Interviewer: A glutamate sits on a strand of the target, where the nanobody's CDR3 meets both its backbone and its side chain. The target is N-acetylglucosaminyl-diphospho-decaprenol L-rhamnosyltransferase from Bacteroides cellulosilyticus, possibly just one domain.

Target sequence: MDVSIIIVNYNTCDLTLQCLASIYEKTKGVSFEIIVVDNASLDNSVEYIKMEFPQVTCIENSINVGFGKANNQAVKICEGKYLFF

Starting nanobody: DVQLVESGGGLVNPGGSLRLSCAASGRTFDNLNMGWFRQAPGKEREFVVAITRGGRSYDAVSLEGRFTISRDNAKNTVYLQINSLRPEDTAVYYCASAGEGSRVLGQRDSSYEYWGQGTLVTVSS

Computed backbone of the complex, before any changes:
């Protein structure tokens, strides 16, 4: 695994879906995984992400823990040699 | 389709350590993201720690460092190591599994499809 791409999502469903689509379309020549950390969104982000991008790993927080802690959660489970935030 | 049975609970002294086991039955253990939850008397069930099918893990932010999860795929078993036990750790501990093929590592009960019956840990005061 070359790269882990980490995305923190909080009530930004449309932006996150657009970001995911762009990553899959434009990332070439490297192996990658995507980890989305959802900070307790209320806009059904997690349901839409699971439906459209079932290969994405989702950490679903029960409360908003902030951007830094959310990124740290993803770092604990990522397998990439390089991290991209 | 997945049955989970916890064991290893009991009465322990403060400052002690305990290892809980969760035996899973079913054909797909290697593909299951797993977690531990606990429920203290009179409180809602709360997230403790989760582990990916690849063996990577994270714990609840509030519990930083005292709870370690591991898995042994050859035995279809997940473990919870609890160190530096405190009276407030007294709870029923539940093993949980995400649905087959799910990549979710949630902290909510709804993130998990299969649940064990629980094992009681009592820390003397």
């Amino acid at each position: 695994m070359d790269v882990s791409i980490i995305i923190v999502n909080y009530n930004t469903c449309d932006l996150t879906l657009q970001c995911l689509a762009s990553i899959y379309e434009k990332t070439k020549g490297v192996s990658f995984e995507i980890i989305v950390v959802d900070n307790a969104s209320l806009d059904n982000s997690v349901e839409y992400i699971k439906m459209e991008f079932p290969q994405v790993t989702c950490i679903e927080n029960s409360i908003n823990v902030g951007f830094g802690k959310a990124n740290n959660q993803a770092v604990k489970i990522c397998e990439g040699k390089y991290l991209f935030f | 389709d997945v049955q989970l049975v916890e064991s290893g609970g009991g009465l322990v002294n403060p400052g002690g350590s305990l290892r809980l086991s969760c035996a899973a039955s079913g054909r797909t253990f290697d593909n299951l993201n797993m977690g531990w939850f606990r429920q203290a008397p009179g409180k809602e069930r709360e997230f403790v720690v989760a582990i990916t099918r690849g063996g990577r893990s994270y714990d609840a932010v509030s519990l930083e460092g005292r709870f370690t999860i591991s898995r042994d795929n050859a035995k279809n078993t997940v473990y919870l190591q609890i160190n530096s036990l405190r009276p407030e750790d007294t709870a029923v501990y539940y093993c949980a599994s995400a649905g087959e093929g799910s990549r979710v590592l949630g902290q909510r009960d709804s993130s998990y499809e299969y649940w064990g019956q629980g094992t009681l840990v009592t820390v003397s005061s």

How do they fit together?

Designer: The structures are models, so every effect on binding is a prediction. With each chain numbered sequentially, that glutamate is Glu60. CDR3 pairs with the target's Cys58 and Glu60, backbone to backbone, while CDR2 covers the helix bearing Gln73, Lys76 and Ile77.

Interviewer: What about the binder substitutions N31D and R53W? Neither Asn31 in CDR1 nor Arg53 in CDR2 has a steady target contact.

Designer: Predicted affinity is lower than for the start. No reliable pose emerges, and the contacts offer no explanation.

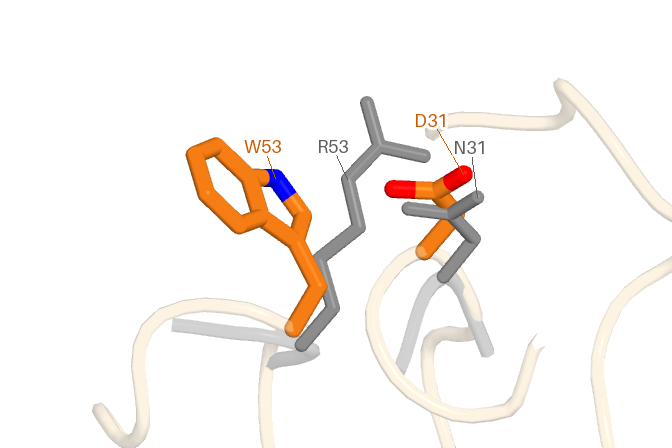
N31D and R53W, with no target residue near enough to draw; close-ups show old side chains gray, new ones orange and target residues blue. Here and below, any dashes link polar atoms that lie close in one sampled model; the text follows the consensus of the predictions, so the two can differ.

Interviewer: And G106Y with R108M? In CDR3, Gly106 grazes the target's Glu60 and Arg108 rests on its Ser62.

Designer: The predicted effect is negative, and the pose is uncertain. Tyrosine may crowd the strand, but the substitutions aren't separated.

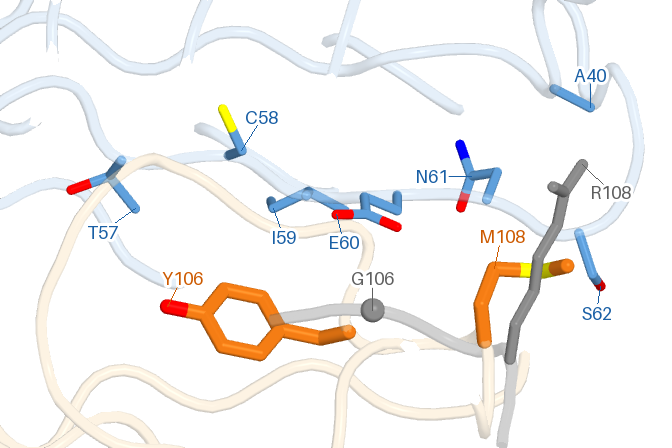
G106Y and R108M, laid onto the earlier pose, beside target Ala40 and Thr57 through Ser62.

Interviewer: Suppose Y58M accompanies R108N. Binder Tyr58 lies against the target's Ile59, Gln73 and Lys76, and Arg108 against Ser62.

Designer: That mutant is predicted to be deleterious, with no dependable pose. Flexible methionine may replace the flat ring poorly, though R108N could contribute.

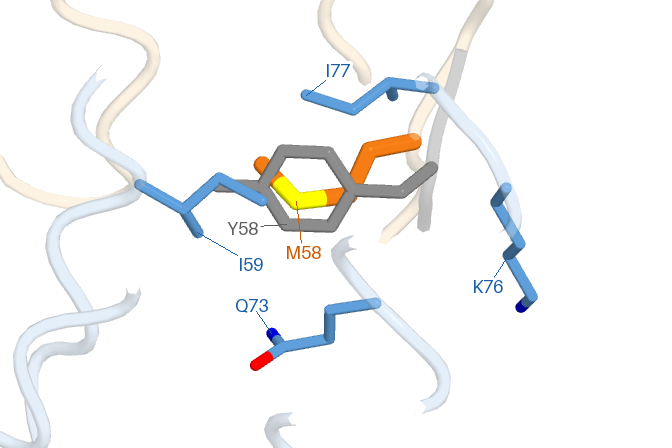
Y58M with target Ile59, Gln73, Lys76 and Ile77.

Interviewer: What of L105I with R108Y? Leu105 bonds to the backbone of target Cys58 and touches Ile59 and Ile77, while Arg108 meets Ser62.

Designer: Predicted affinity is lower, and the binder's placement is unclear. Isoleucine branches near the backbone and might disturb the pairing, but this mutant cannot assign blame.

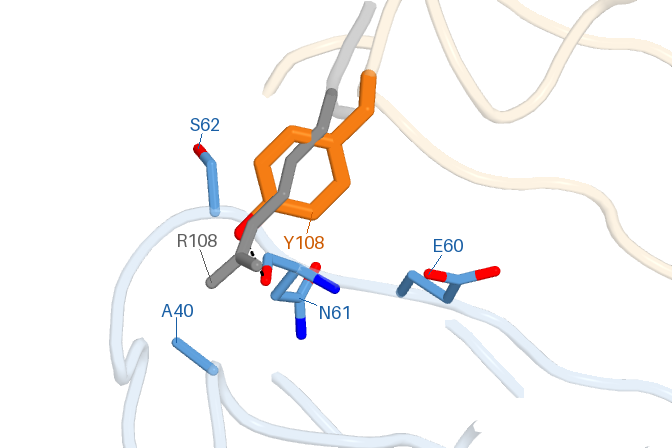
R108Y with target Ala40, Glu60, Asn61 and Ser62.

Interviewer: How does G54K fare? Gly54 in CDR2 only brushes the target's Glu79.

Designer: It is predicted to be neutral, so the start remains the running best. Lys54 forms a salt bridge with Glu79, and target Ile77 trades contact with Leu105 for Tyr58. An exposed ion pair may barely repay the cost of displacing water.

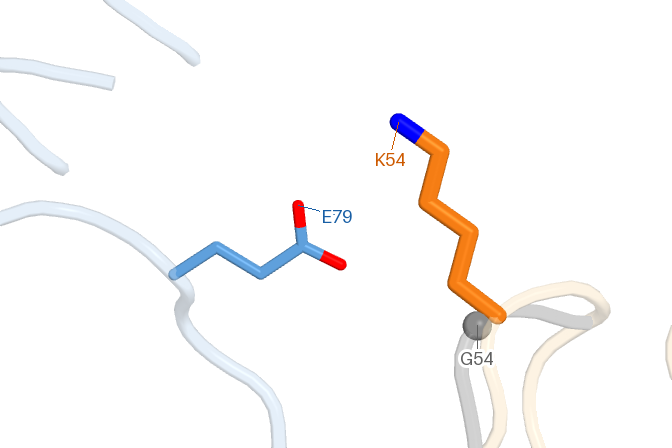
G54K with target Glu79.

Interviewer: Take R56K with R103S. Arg56 touches the target's Ile77 and Glu79 and hydrogen-bonds to the Cys78 backbone. Arg103 lies along Gln55 and Val56, bonds to Thr57 and pairs with Cys58.

Designer: The predicted effect is negative, without a trustworthy pose. Lysine lacks arginine's broad bonding group and serine lacks its reach, so either could be responsible.

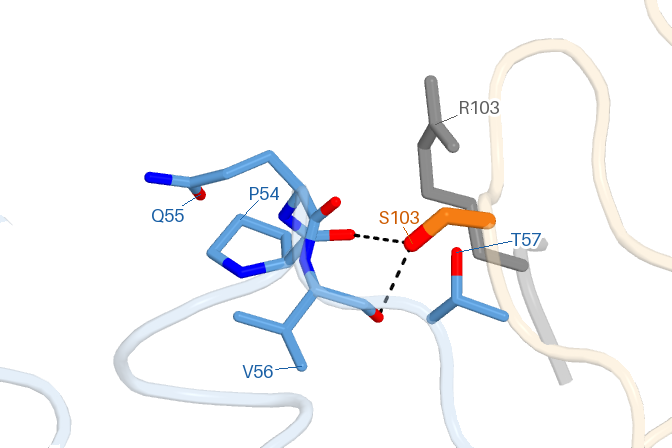
R103S with target Pro54, Gln55, Val56 and Thr57.

Interviewer: And R108Y with S111N? Arg108 touches target Ser62, and Ser111 hydrogen-bonds to Glu60.

Designer: Predicted affinity is higher, making this the running best. Tyr108 spreads over Glu60, Asn61 and Ser62 and bonds to the Asn61 backbone. Asn111 keeps the bond to Glu60, Tyr58 gains Ile77, and Val104 leaves Glu60. The ring's wider coverage may help, but R108Y also appears in the unfavorable L105I mutant, so the credit belongs to the pair.

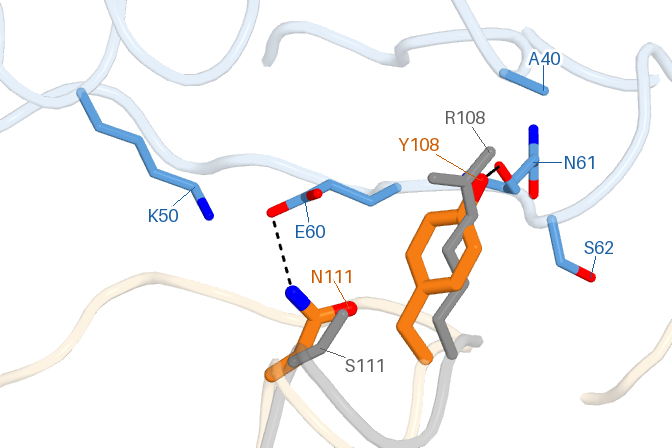
R108Y and S111N with target Ala40, Lys50, Glu60, Asn61 and Ser62.

Interviewer: On that background, what does G106S do? Gly106 just skims the target's Cys58 and Glu60.

Designer: It is predicted to be beneficial and joins the running best. Ser106 nestles against Glu60 and hydrogen-bonds to it. Leu105 adds a backbone bond to Glu60 and exchanges Ile77 for Ile59, Val104 reaches Cys58, and Tyr108 lets go of Asn61. A small hydroxyl side chain probably satisfies the glutamate without crowding the strand.

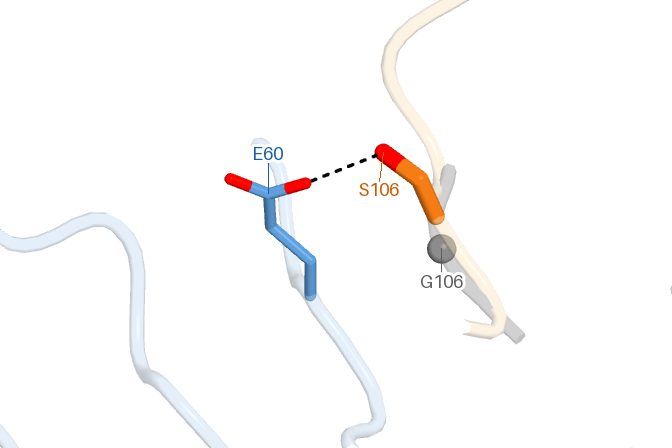
G106S with target Glu60.

Interviewer: What about E100P? The binder's Glu100, in CDR3, makes no lasting target contact.

Designer: The predicted effect is strongly negative. Pro100 makes none either, so contacts don't explain it. Proline may force the loop out of its binding shape.

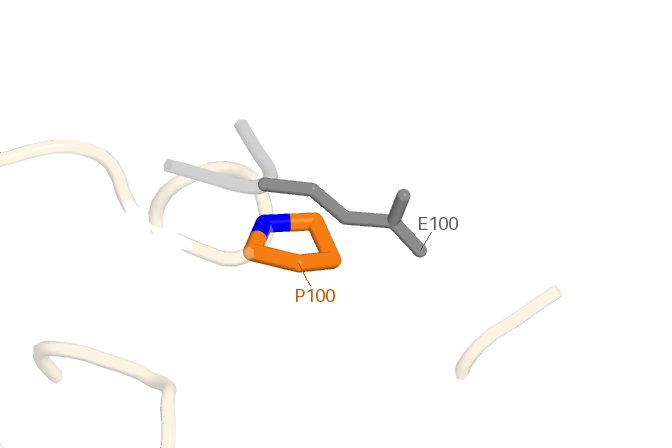
E100P, with no target residue near enough to draw.

Interviewer: Consider S57N with Y58V. Binder Ser57 lightly touches the target's Lys76 and Ile77, while Tyr58 covers both, plus Ile59 and Gln73.

Designer: This mutant has lower predicted affinity. Asn57 stays as marginal as serine, and Val58 retains only Ile59 and Gln73. Valine is probably too short to span the patch, though it isn't isolated here.

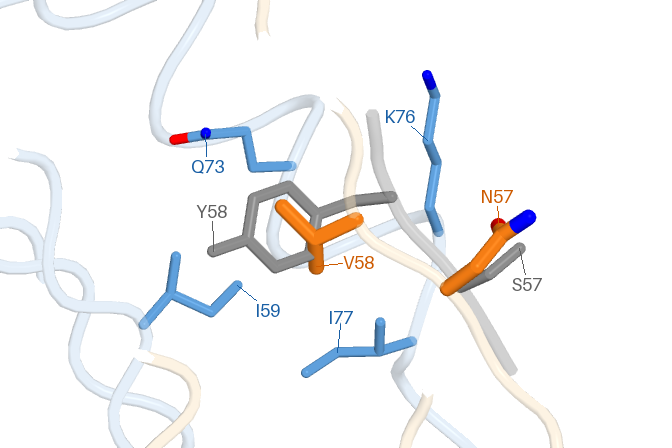
S57N and Y58V with target Ile59, Gln73, Lys76 and Ile77.

Interviewer: And Y108L, where Tyr108 rests on the target's Glu60 and Ser62?

Designer: Predicted affinity is much lower. Leu108 touches the same residues, although framework Val61 loses the target's Lys69. Contacts explain little of so large a drop, but a flat ring with a hydroxyl may suit this polar surface better than leucine.

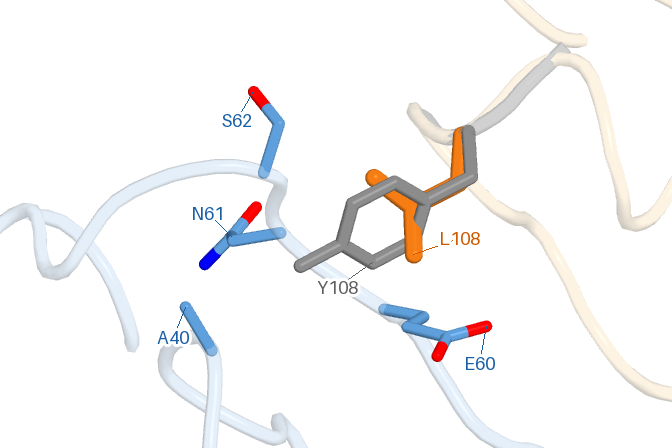
Y108L with target Ala40, Glu60, Asn61 and Ser62.

Interviewer: What happens with Y58R alone, replacing the ring on target Ile59, Gln73, Lys76 and Ile77?

Designer: It is predicted to be strongly deleterious, and no convincing pose remains. Arginine would put positive charge beside Lys76 and onto two isoleucines, a likely mismatch.

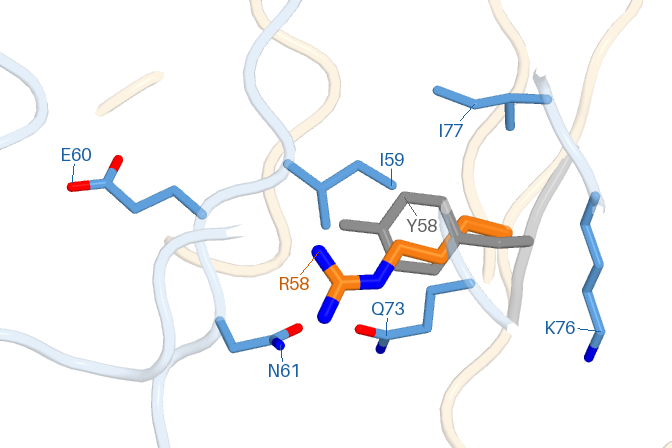
Y58R, laid onto the earlier pose, with target Ile59, Glu60, Asn61, Gln73, Lys76 and Ile77.

Interviewer: And G54K with Y58R? Gly54 is at the fringe of target Glu79, and Tyr58 covers that same patch.

Designer: The predicted effect is strongly negative, again with an unresolved pose. Y58R alone suffices for such a loss, and the lysine doesn't rescue it.

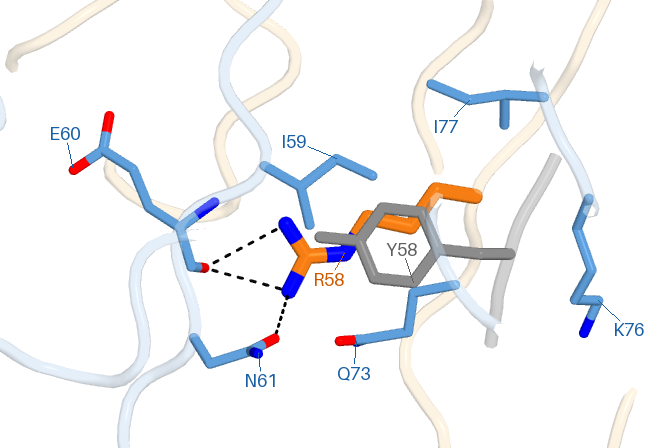
Y58R with target Ile59, Glu60, Asn61, Gln73, Lys76 and Ile77.

Interviewer: How about N33I with G54K? Asn33 in CDR1 has no stable target contact, and Gly54 hardly reaches Glu79.

Designer: Predicted affinity is higher, and both enter the running best. Lys54 leans on Glu79 and forms the salt bridge, Ile33 makes no steady contact, and Leu105 loses Ile59. Since G54K alone is predicted to be neutral on the starting design, Ile33 may help indirectly, perhaps by supporting the loops. The background differs too, so that is uncertain.

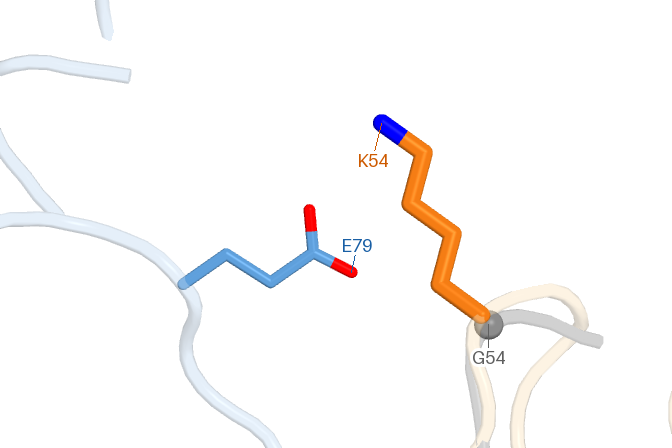
G54K with target Glu79.

Interviewer: What of T52V with Y58F? Thr52 in CDR2 touches target Ile77, and Tyr58 spans Ile59, Gln73, Lys76 and Ile77.

Designer: The mutant is predicted to be strongly deleterious. Val52 slips off Ile77 and Phe58 keeps only Ile59, though Leu105 regains Ile77. Each substitution removes a hydroxyl, and either might help seat CDR2 on the helix.

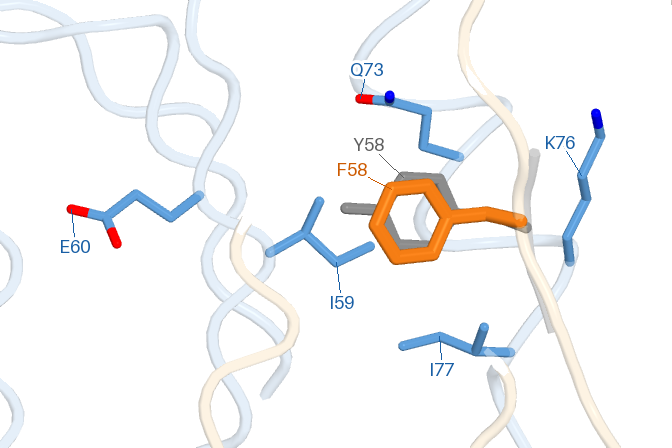
Y58F with target Ile59, Glu60, Gln73, Lys76 and Ile77.

Interviewer: And R56W with Q107H? Arg56 holds the target's Ile77, Cys78 and Glu79. Gln107 pairs with the Glu60 backbone and hydrogen-bonds to Asn61 and Ser62.

Designer: Predicted affinity is far lower, and the pose is in doubt. Rigid rings may be unable to reproduce the bonds of these flexible polar side chains, but their shares are unknown.

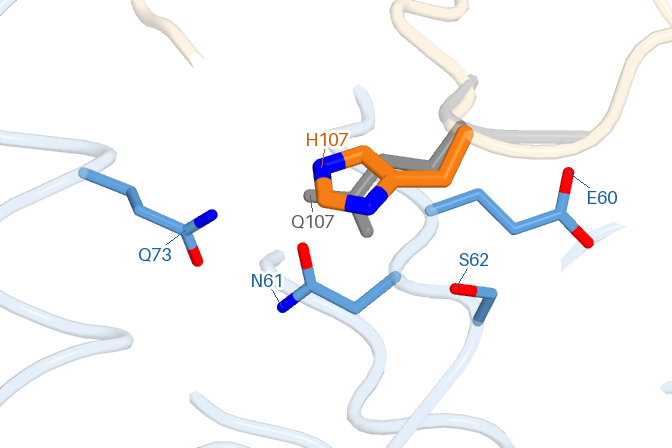
Q107H with target Glu60, Asn61, Ser62 and Gln73.

Interviewer: Which design comes out best overall?

Designer: The one carrying N33I, G54K, G106S, R108Y and S111N. Its predicted affinity is much higher than the start's, and its interface is modeled with confidence.

Final sequence: DVQLVESGGGLVNPGGSLRLSCAASGRTFDNLIMGWFRQAPGKEREFVVAITRKGRSYDAVSLEGRFTISRDNAKNTVYLQINSLRPEDTAVYYCASAGEGSRVLSQYDSNYEYWGQGTLVTVSS

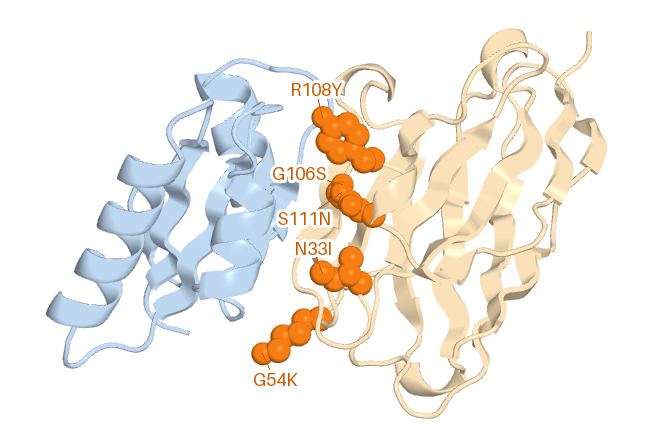
The final complex, with the target pale blue, the binder pale orange and side chains that differ from the start as orange spheres.

Interviewer: So what does this target want?

Designer: The predictions favor CDR3 pairing with the target's Cys58 and Glu60 backbone through binder Arg103, Leu105 and Gln107. Around Glu60 they favor small hydrogen-bond donors, Ser106 and Asn111, with tyrosine at 108.

On the helix they favor binder Tyr58 across Ile59, Gln73, Lys76 and Ile77, with Thr52 on Ile77 and Asp59 countering Lys76. Arg56 and Lys54 supply positive charge near target Glu79, although Lys54 brings a predicted gain only alongside Ile33.

They most clearly disfavor arginine at binder position 58, leucine at 108 and proline at 100. Mutants that replace Tyr58 or Arg56 all have lower predicted affinity, though most carry another substitution too.